The target was the cell wall synthesis protein Wag31 from Mycobacteriaceae, possibly a single domain of it: MGRILTAEQVSDAAFAKPPRGKFGYNEDEVDAFLDLVETALRYPTGRTLTPEDVRNAAFSDPPRGERGYNRDEVDAFLNLLEEEIRRRVTGIPRNTQPARPWNR

The starting binder was this nanobody, numbered sequentially along its chain, as is the target: QVQLQESGGGLVQAGGSLRLSCVASGRSISNSAMVWFRQAPGKERKFVAAIFGSIIDYAESVKGRFTISRDNAKNTVHLQMNSLKPEDTAVYYCHSRDRKERRDYWGKGTQVTVSS

Predicted starting complex, target first:
Amino acid sequence: MGRILTAEQVSDAAFAKPPRGKFGYNEDEVDAFLDLVETALRYPTGRTLTPEDVRNAAFSDPPRGERGYNRDEVDAFLNLLEEEIRRRVTGIPRNTQPARPWNR
Amino acid sequence: QVQLQESGGGLVQAGGSLRLSCVASGRSISNSAMVWFRQAPGKERKFVAAIFGSIIDYAESVKGRFTISRDNAKNTVHLQMNSLKPEDTAVYYCHSRDRKERRDYWGKGTQVTVSS
Repeated sequence: MGRILTAEQVSDAAFAKPPRGKFGYNEDEVDAFLDLVETALRYPTGRTLTPEDVRNAAFSDPPRGERGYNRDEVDAFLNLLEEEIRRRVTGIPRNTQPARPWNR
Repeated sequence: QVQLQESGGGLVQAGGSLRLSCVASGRSISNSAMVWFRQAPGKERKFVAAIFGSIIDYAESVKGRFTISRDNAKNTVHLQMNSLKPEDTAVYYCHSRDRKERRDYWGKGTQVTVSS
């Protein structure tokens, strides 16, 4: 079970468009937040980013003419990120083996 | 063409302060995570601080001494460095990533030298 998220998995994360007739999250805001978290995963020693920063992340509606990222998919991915950051902050040793492919 | 240009480095005695600036052109920083790294001679590049909106992240070694901030109107990120130590001696780099284009942008760096 690949419960560890790596910087590479964050870099490669992709999100579907929202369901027909709905708007998602602003793509630029999600992308920038993920870049910040990716940096924290890539350079993990002694970071001040908290699980609460991930949990409290909020994203605007997309600009006019854009659909945005599917909210359910982004939210699910953020839950995994929050758990990963929490594990690192609490000092619980991380499994250093490469994560298994995401398929759940 | 995207460019990041750092300034504000120099020679300072231990306990002193410096303020670094990174001016971006060709890309708005308002929707970007902006990051400072540093690299000492013969060492790998290390994270210093990052900012996106109200979210700020520091390396523990600089927490309480360094402050990252941004001025979106001037498309500029700052790093205020107080209580400087000789181990802060490094070239400081500004960095931004464009996730959609899978591109990293780096400045040329600014030298900070802290003497004892």

All structures and effects on binding were computed, not measured, and may be mistaken.

The first mutant, D57I in the binder's CDR2, was less likely to bind than the starting design, by the model. D57 had formed a salt bridge with target R47 and hydrogen bonds with target T48 and L49. An isoleucine side chain can make neither kind of bond, which may explain the loss in this background. No reliable pose was obtained, and the starting design remained the baseline.

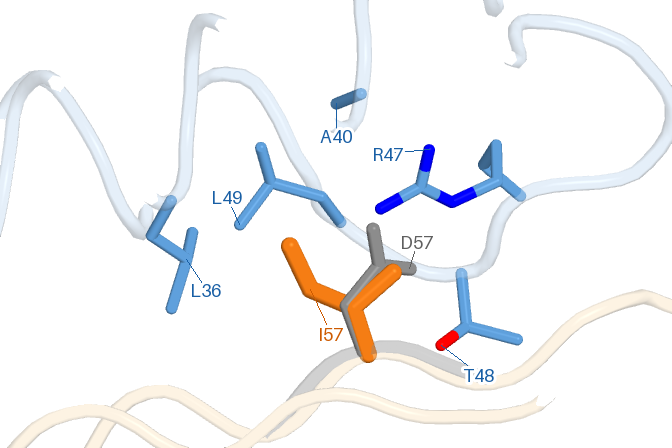
D57I, with the mutant laid onto the earlier design's pose, showing the old side chain in gray, the new one in orange and target L36, R47, T48 and L49 in blue. These views use one predicted model apiece and draw its polar contacts as dashes; the text follows the consensus of the predictions, so the two can differ.

The mutant N31T/K100L/R102H was inferior by the score and could not be placed with confidence. Binder N31, in CDR1, had only grazed the target. In CDR3, however, K100 had formed salt bridges with target E27, D28 and D31, and R102 with target D12. Removing positive charge opposite these acidic residues was a plausible cause, although the three substitutions were not separated.

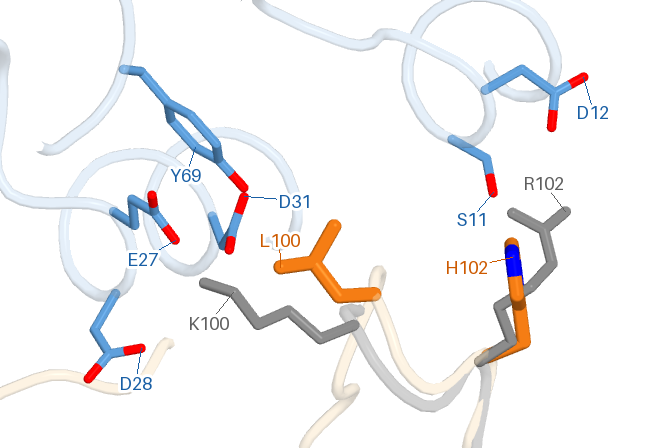
K100L and R102H near target D12, E27, D28 and D31.

With A33T in CDR1, the binder was much more likely to bind, by the model. The alanine had packed against target helix residues D35 and L36. Threonine kept both contacts and added a hydrogen bond to the backbone of target A32. Its small side chain, bearing both a methyl and a hydroxyl group, appeared to suit this partly polar spot, even though binder R99 lost a hydrogen bond to the backbone of target S11. This mutant became the baseline.

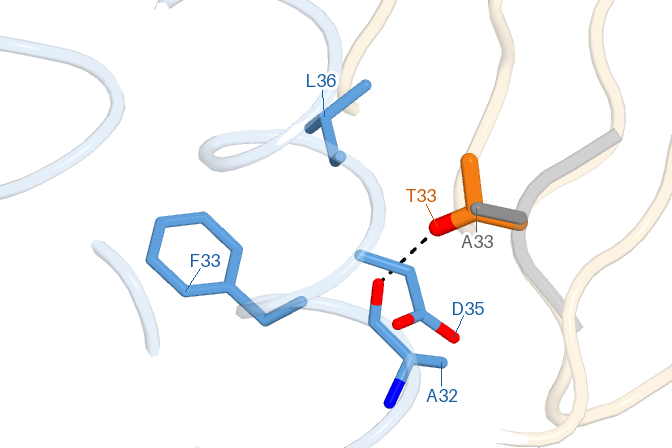
A33T beside target A32, F33, D35 and L36.

S32L/T33A/D57N was far inferior to the new baseline by the score, and its pose was uncertain. Binder S32 had made little contact, but reverting T33 removed the hydroxyl just gained, and a neutral asparagine at binder position 57 could not keep the salt bridge with target R47. Both losses may have contributed.

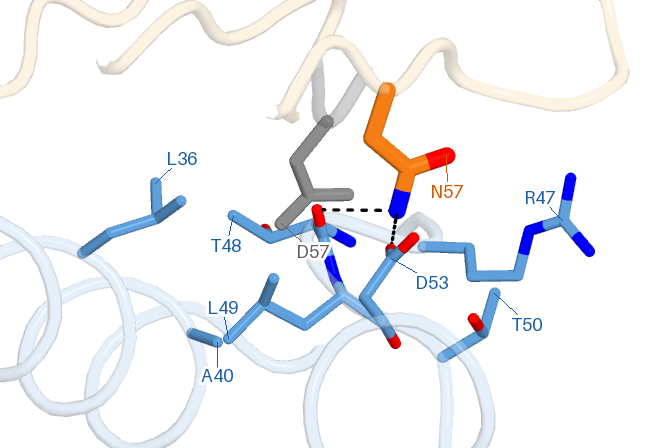
D57N near target R47, T48, L49 and D53.

The model rated T33L/A50G/R97Q much less likely to bind and found no dependable pose. Leucine at binder position 33 was bulkier than threonine and lacked its hydroxyl. Glutamine removed the charge through which R97, in CDR3, had paired with target D35 and E38, while binder A50 had only brushed target L36. The first two changes were the more obvious suspects, but the effect could not be divided among them.

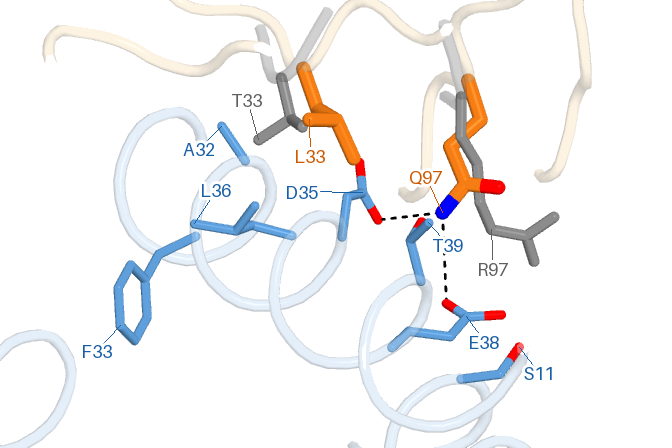
R97Q and T33L near target S11, A32, D35, L36 and E38.

The single CDR2 substitution I55F was far inferior by the score. I55 had rested against target F33, L36 and D53. Phenylalanine preserved its hydrophobic character, so the size and flat shape of the ring were the likelier problem. Without a reliable pose, a clash could not be confirmed.

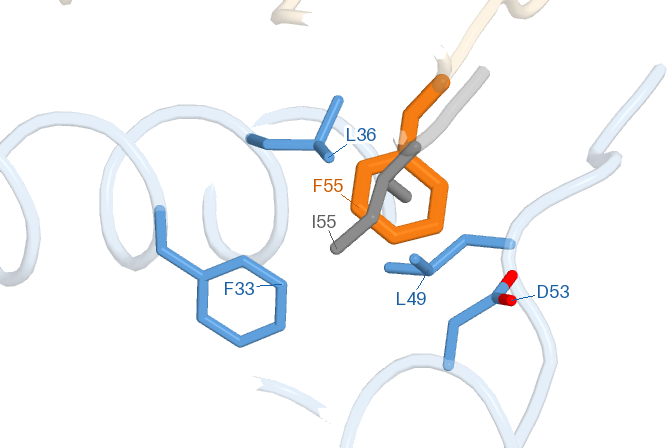
I55F near target F33, L36, L49 and D53.

I55L/I56W/D57I, spanning three adjacent CDR2 positions, was more likely to bind than the baseline, by the model. Binder L55 kept the contacts of isoleucine and also reached target L49. Where I56 had hardly touched the target, W56 packed against target R47 and hydrogen bonded to it through the binder backbone. I57 gave up the aspartate's polar bonds but packed against target L36, T39, A40, R47, T48 and L49. Nearby, binder F52 gained contact with target L36, and the backbone bonding of binder Y58 shifted from target T48 to G46.

Broader hydrophobic packing thus seemed to have replaced a polar network. Because D57I alone had been unfavorable in the starting design, its value probably depended on the neighboring substitutions or on T33. All three substitutions were carried forward.

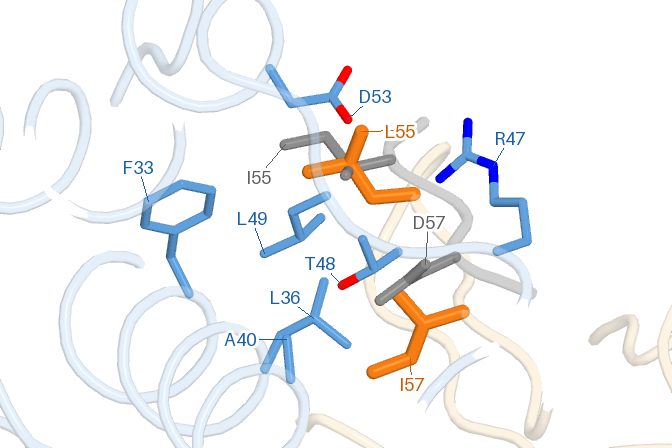
D57I and I55L among target F33, L36, A40, R47, T48 and L49.

By the score, S32H/I57F/R102L was far inferior, and the model could not settle on a pose. Binder S32 and R102 made only marginal contact in this baseline, whereas I57 lay between the target's helix and the loop that follows it. An aromatic ring may have been too large for that space, though the other two substitutions were not ruled out.

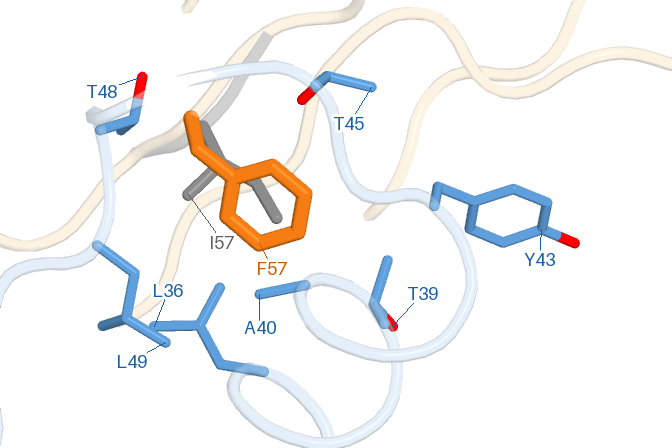
I57F near target L36, T39, A40, T48 and L49.

The mutant V35I/I57P/R97N was much less likely to bind, by the model, and also lacked a trustworthy pose. Binder V35 had scarcely reached target T39. Proline at position 57 would be expected to reduce packing and constrain the CDR2 backbone, and asparagine could not replace the salt bridge from binder R97 to target E38. Either could have accounted for the decline.

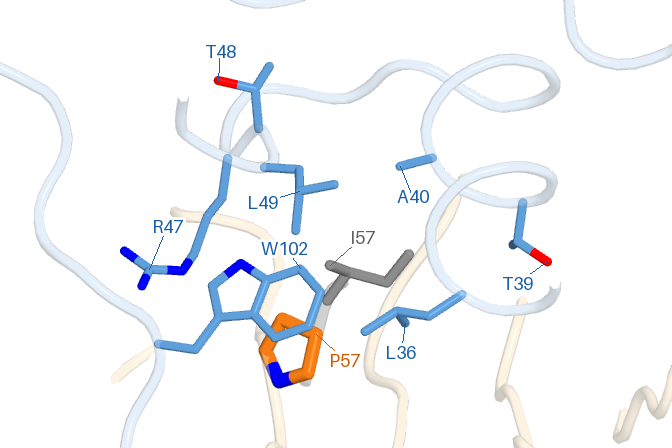
I57P near target L36, T39, A40, R47 and L49.

Y58G, at the end of CDR2, was superior by the score. The tyrosine ring had packed against target R47, and glycine lost this contact while keeping the backbone hydrogen bonds to target G46 and R47. In the binder framework, E60 gained a backbone hydrogen bond to target P44, and F47 lost contact with target T45. Removing the ring may have let the two backbones align more favorably. The mutant was adopted as the baseline.

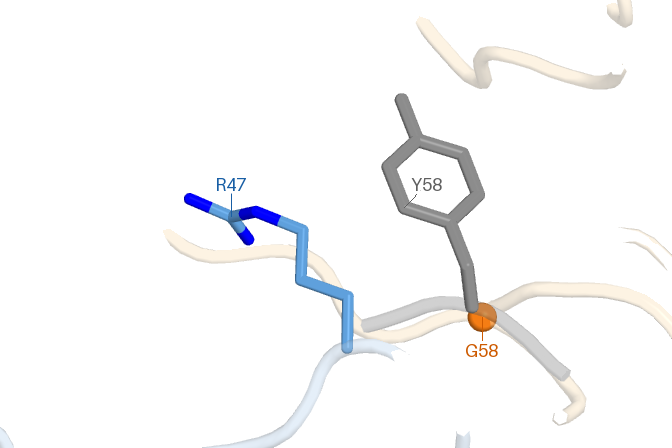
Y58G beside target R47.

L55I/I57D/G58Y restored three starting residues and was much less likely to bind, by the model, with no convincing pose. It placed a charge where binder I57 had packed against target L36, A40 and L49, and undid the other two CDR2 changes at the same time. The sequence differed from the earlier A33T baseline only by W56, suggesting that the tryptophan did not help without its accompanying substitutions.

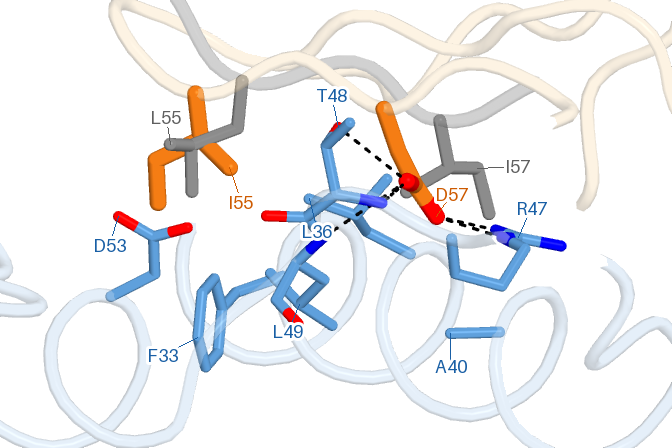
I57D and L55I near target F33, L36, A40, R47 and L49.

The score placed W56T below the baseline. Binder W56 had packed against target R47 and bonded to it through the backbone. Threonine made a side-chain hydrogen bond to R47 instead, but the packing disappeared, as did the backbone bond between binder E60 and target P44. A broad ring lying against the arginine appeared to serve this loop better than a small polar group.

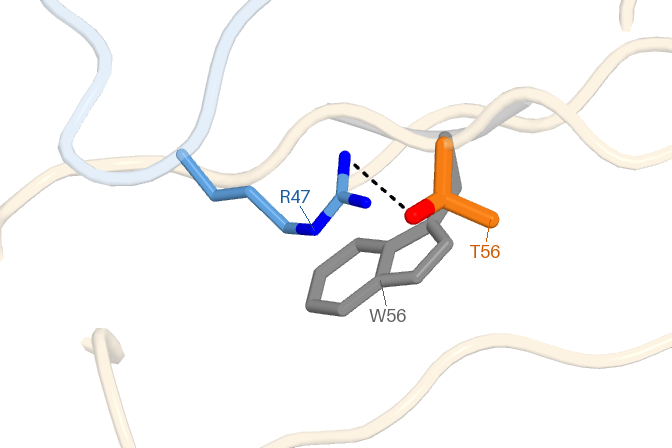
W56T beside target R47.

T33A/L55I/R97A was far inferior by the score. Binder A33 touched target A32 and D35 but lost the hydrogen bond and the contact with target L36, and I55 no longer reached target L49. Binder A97 retained only a faint contact with target D35, where arginine had formed salt bridges with D35 and E38 and a hydrogen bond to S11. The deficit probably reflected losses in all three CDRs.

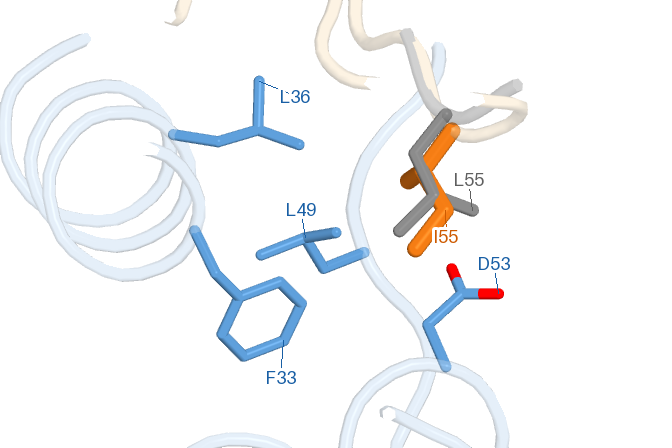
L55I near target F33, L36, L49 and D53.

For F52D/L55R/I57L, the model indicated a lower likelihood of binding. Binder D52 lost the phenylalanine's contact with target F33. R55 lost the leucine's contacts with target L36 and L49 and formed no salt bridge with the adjacent target D53. Binder L57 touched the same residues as isoleucine, while the bond from binder E60 to target P44 was lost. The two charges introduced over a largely hydrophobic patch seemed the likeliest cause.

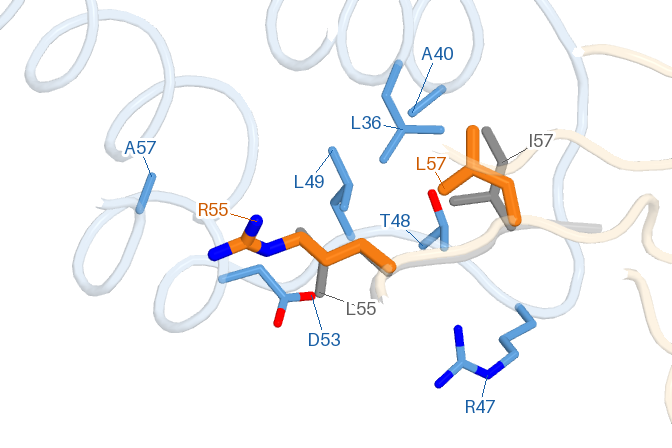
I57L and L55R near target L36, A40, T48, L49 and D53.

The mutant T33S/F52W/W56F was much less likely to bind, by the model. Binder S33 still packed against the target helix but made no hydrogen bond to target A32. The larger W52 kept its contacts and reached target F59, and F56 preserved the interactions with target R47. However, binder L55 lost target F33, and binder E60 lost its bond to target P44. The bigger ring at position 52 may have displaced its neighbors, but these modest changes did not fully explain so large a decline.

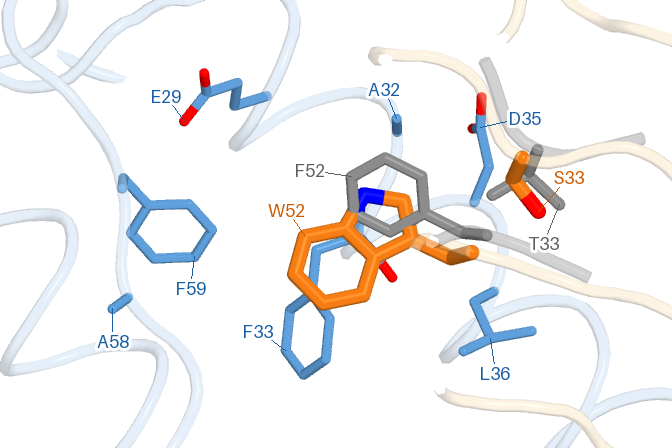
F52W and T33S near target A32, F33, D35, L36 and F59.

S32F/G58A/R99I was about level with the baseline by the score. Binder F32, like serine, made almost no contact, and A58 kept the backbone bonds to target G46 and R47. In CDR3, I99 only packed against target D31, giving up the arginine's salt bridges with target D35 and E38 and its hydrogen bonds to the backbone of target V10 and S11. Those bonds apparently mattered little, unless another substitution offset their loss. The baseline was unchanged.

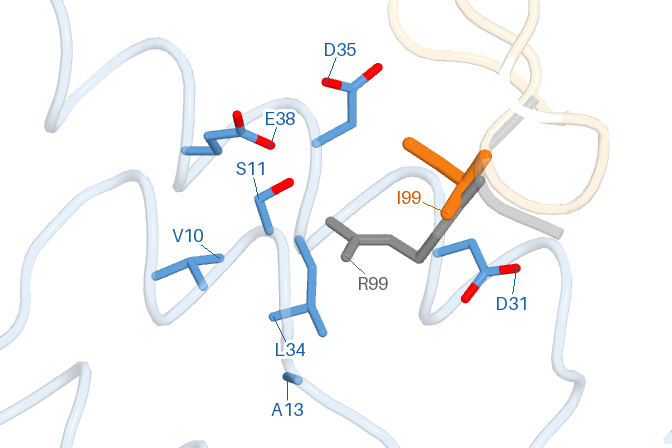
R99I near target V10, S11, D31, D35 and E38.

R99K was about as likely to bind as the baseline, by the model, and was not carried forward. Lysine packed against target D31 and hydrogen bonded to the backbone of target A13, but did not reproduce the arginine's salt bridges. Binder K100 also lost its salt bridge with target D31. The result again suggested that position 99 was more tolerant than its many contacts implied.

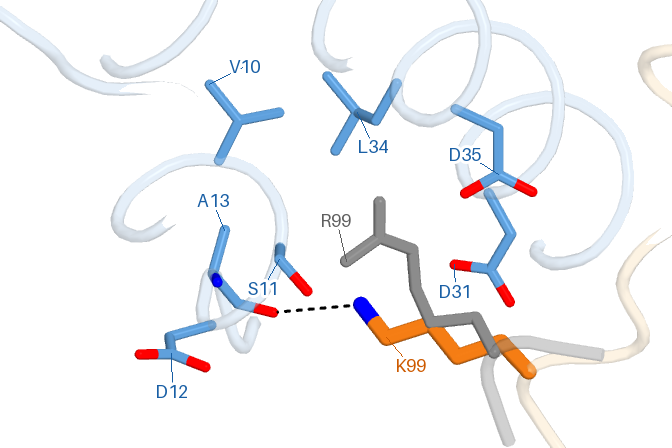
R99K near target V10, S11, A13, D31 and D35.

T33D was inferior by the score. Aspartate still packed against target D35 and L36, and hydrogen bonded to the backbone of L36 rather than A32. It also brought a negative charge close to that of target D35, and the resulting repulsion was a likely reason for its poorer showing than the neutral threonine.

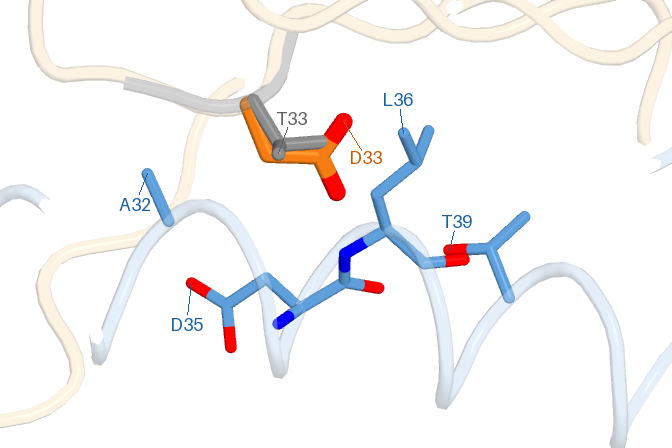
T33D beside target A32, D35, L36 and T39.

N31I/T33S/R97S was less likely to bind, by the model. Binder I31 packed against target D28 just as asparagine had. S33 touched only target A32, without a hydrogen bond, and binder S97 was too short to do more than graze target D35. The lost threonine contacts and arginine salt bridges probably outweighed any effect at position 31.

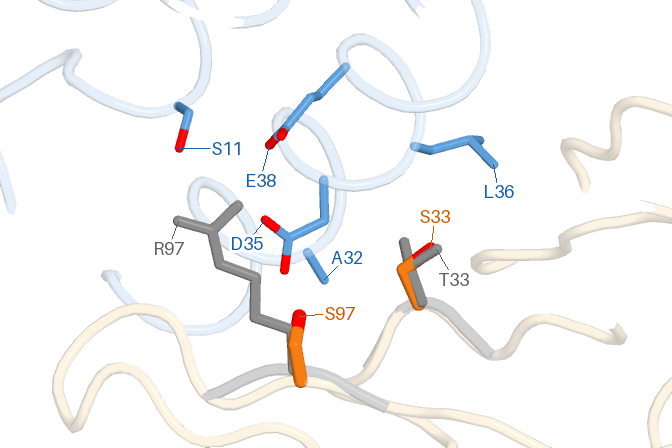
T33S and R97S near target S11, A32, D35, L36 and E38.

The best design overall was therefore the baseline established by Y58G, carrying A33T/I55L/I56W/D57I/Y58G. It was far superior to the starting design by the score, and its interface was predicted with confidence.

Its sequence was: QVQLQESGGGLVQAGGSLRLSCVASGRSISNSTMVWFRQAPGKERKFVAAIFGSLWIGAESVKGRFTISRDNAKNTVHLQMNSLKPEDTAVYYCHSRDRKERRDYWGKGTQVTVSS

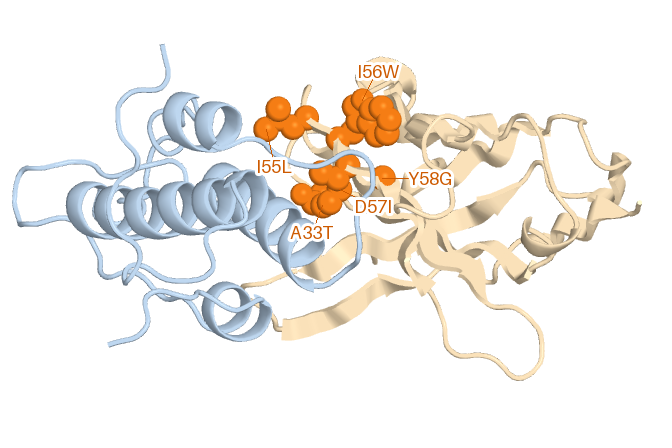
The whole final complex, with the target in pale blue, the binder in pale orange and the side chains that differ from the start as orange spheres.

Taken together, the predictions favored threonine at binder position 33, where a small neutral side chain could pack against target D35 and L36 and bond to the backbone of A32. Alanine and aspartate were each inferior in direct comparisons, and serine and leucine appeared only in inferior mutants. Over the hydrophobic surface of target F33, L36, A40 and L49, the model favored binder F52, L55 and I57, with the last two supported as part of a set that included W56. Along the target loop from P44 to R47, it favored an aromatic side chain at binder position 56 and a minimal one at 58, which accompanied more backbone hydrogen bonding.

Opposite the target's acidic residues, the favored designs kept binder R97, facing D35 and E38, and K100, facing E27, D28 and D31, although neither was tested alone. Binder position 99 was predicted to tolerate change. The predictions argued against a negative charge at position 33, phenylalanine at 55 and a small polar residue at 56. Less directly, they also disfavored losing R97, placing a ring at 57, and adding charges to the CDR2 patch once its hydrophobic packing had formed.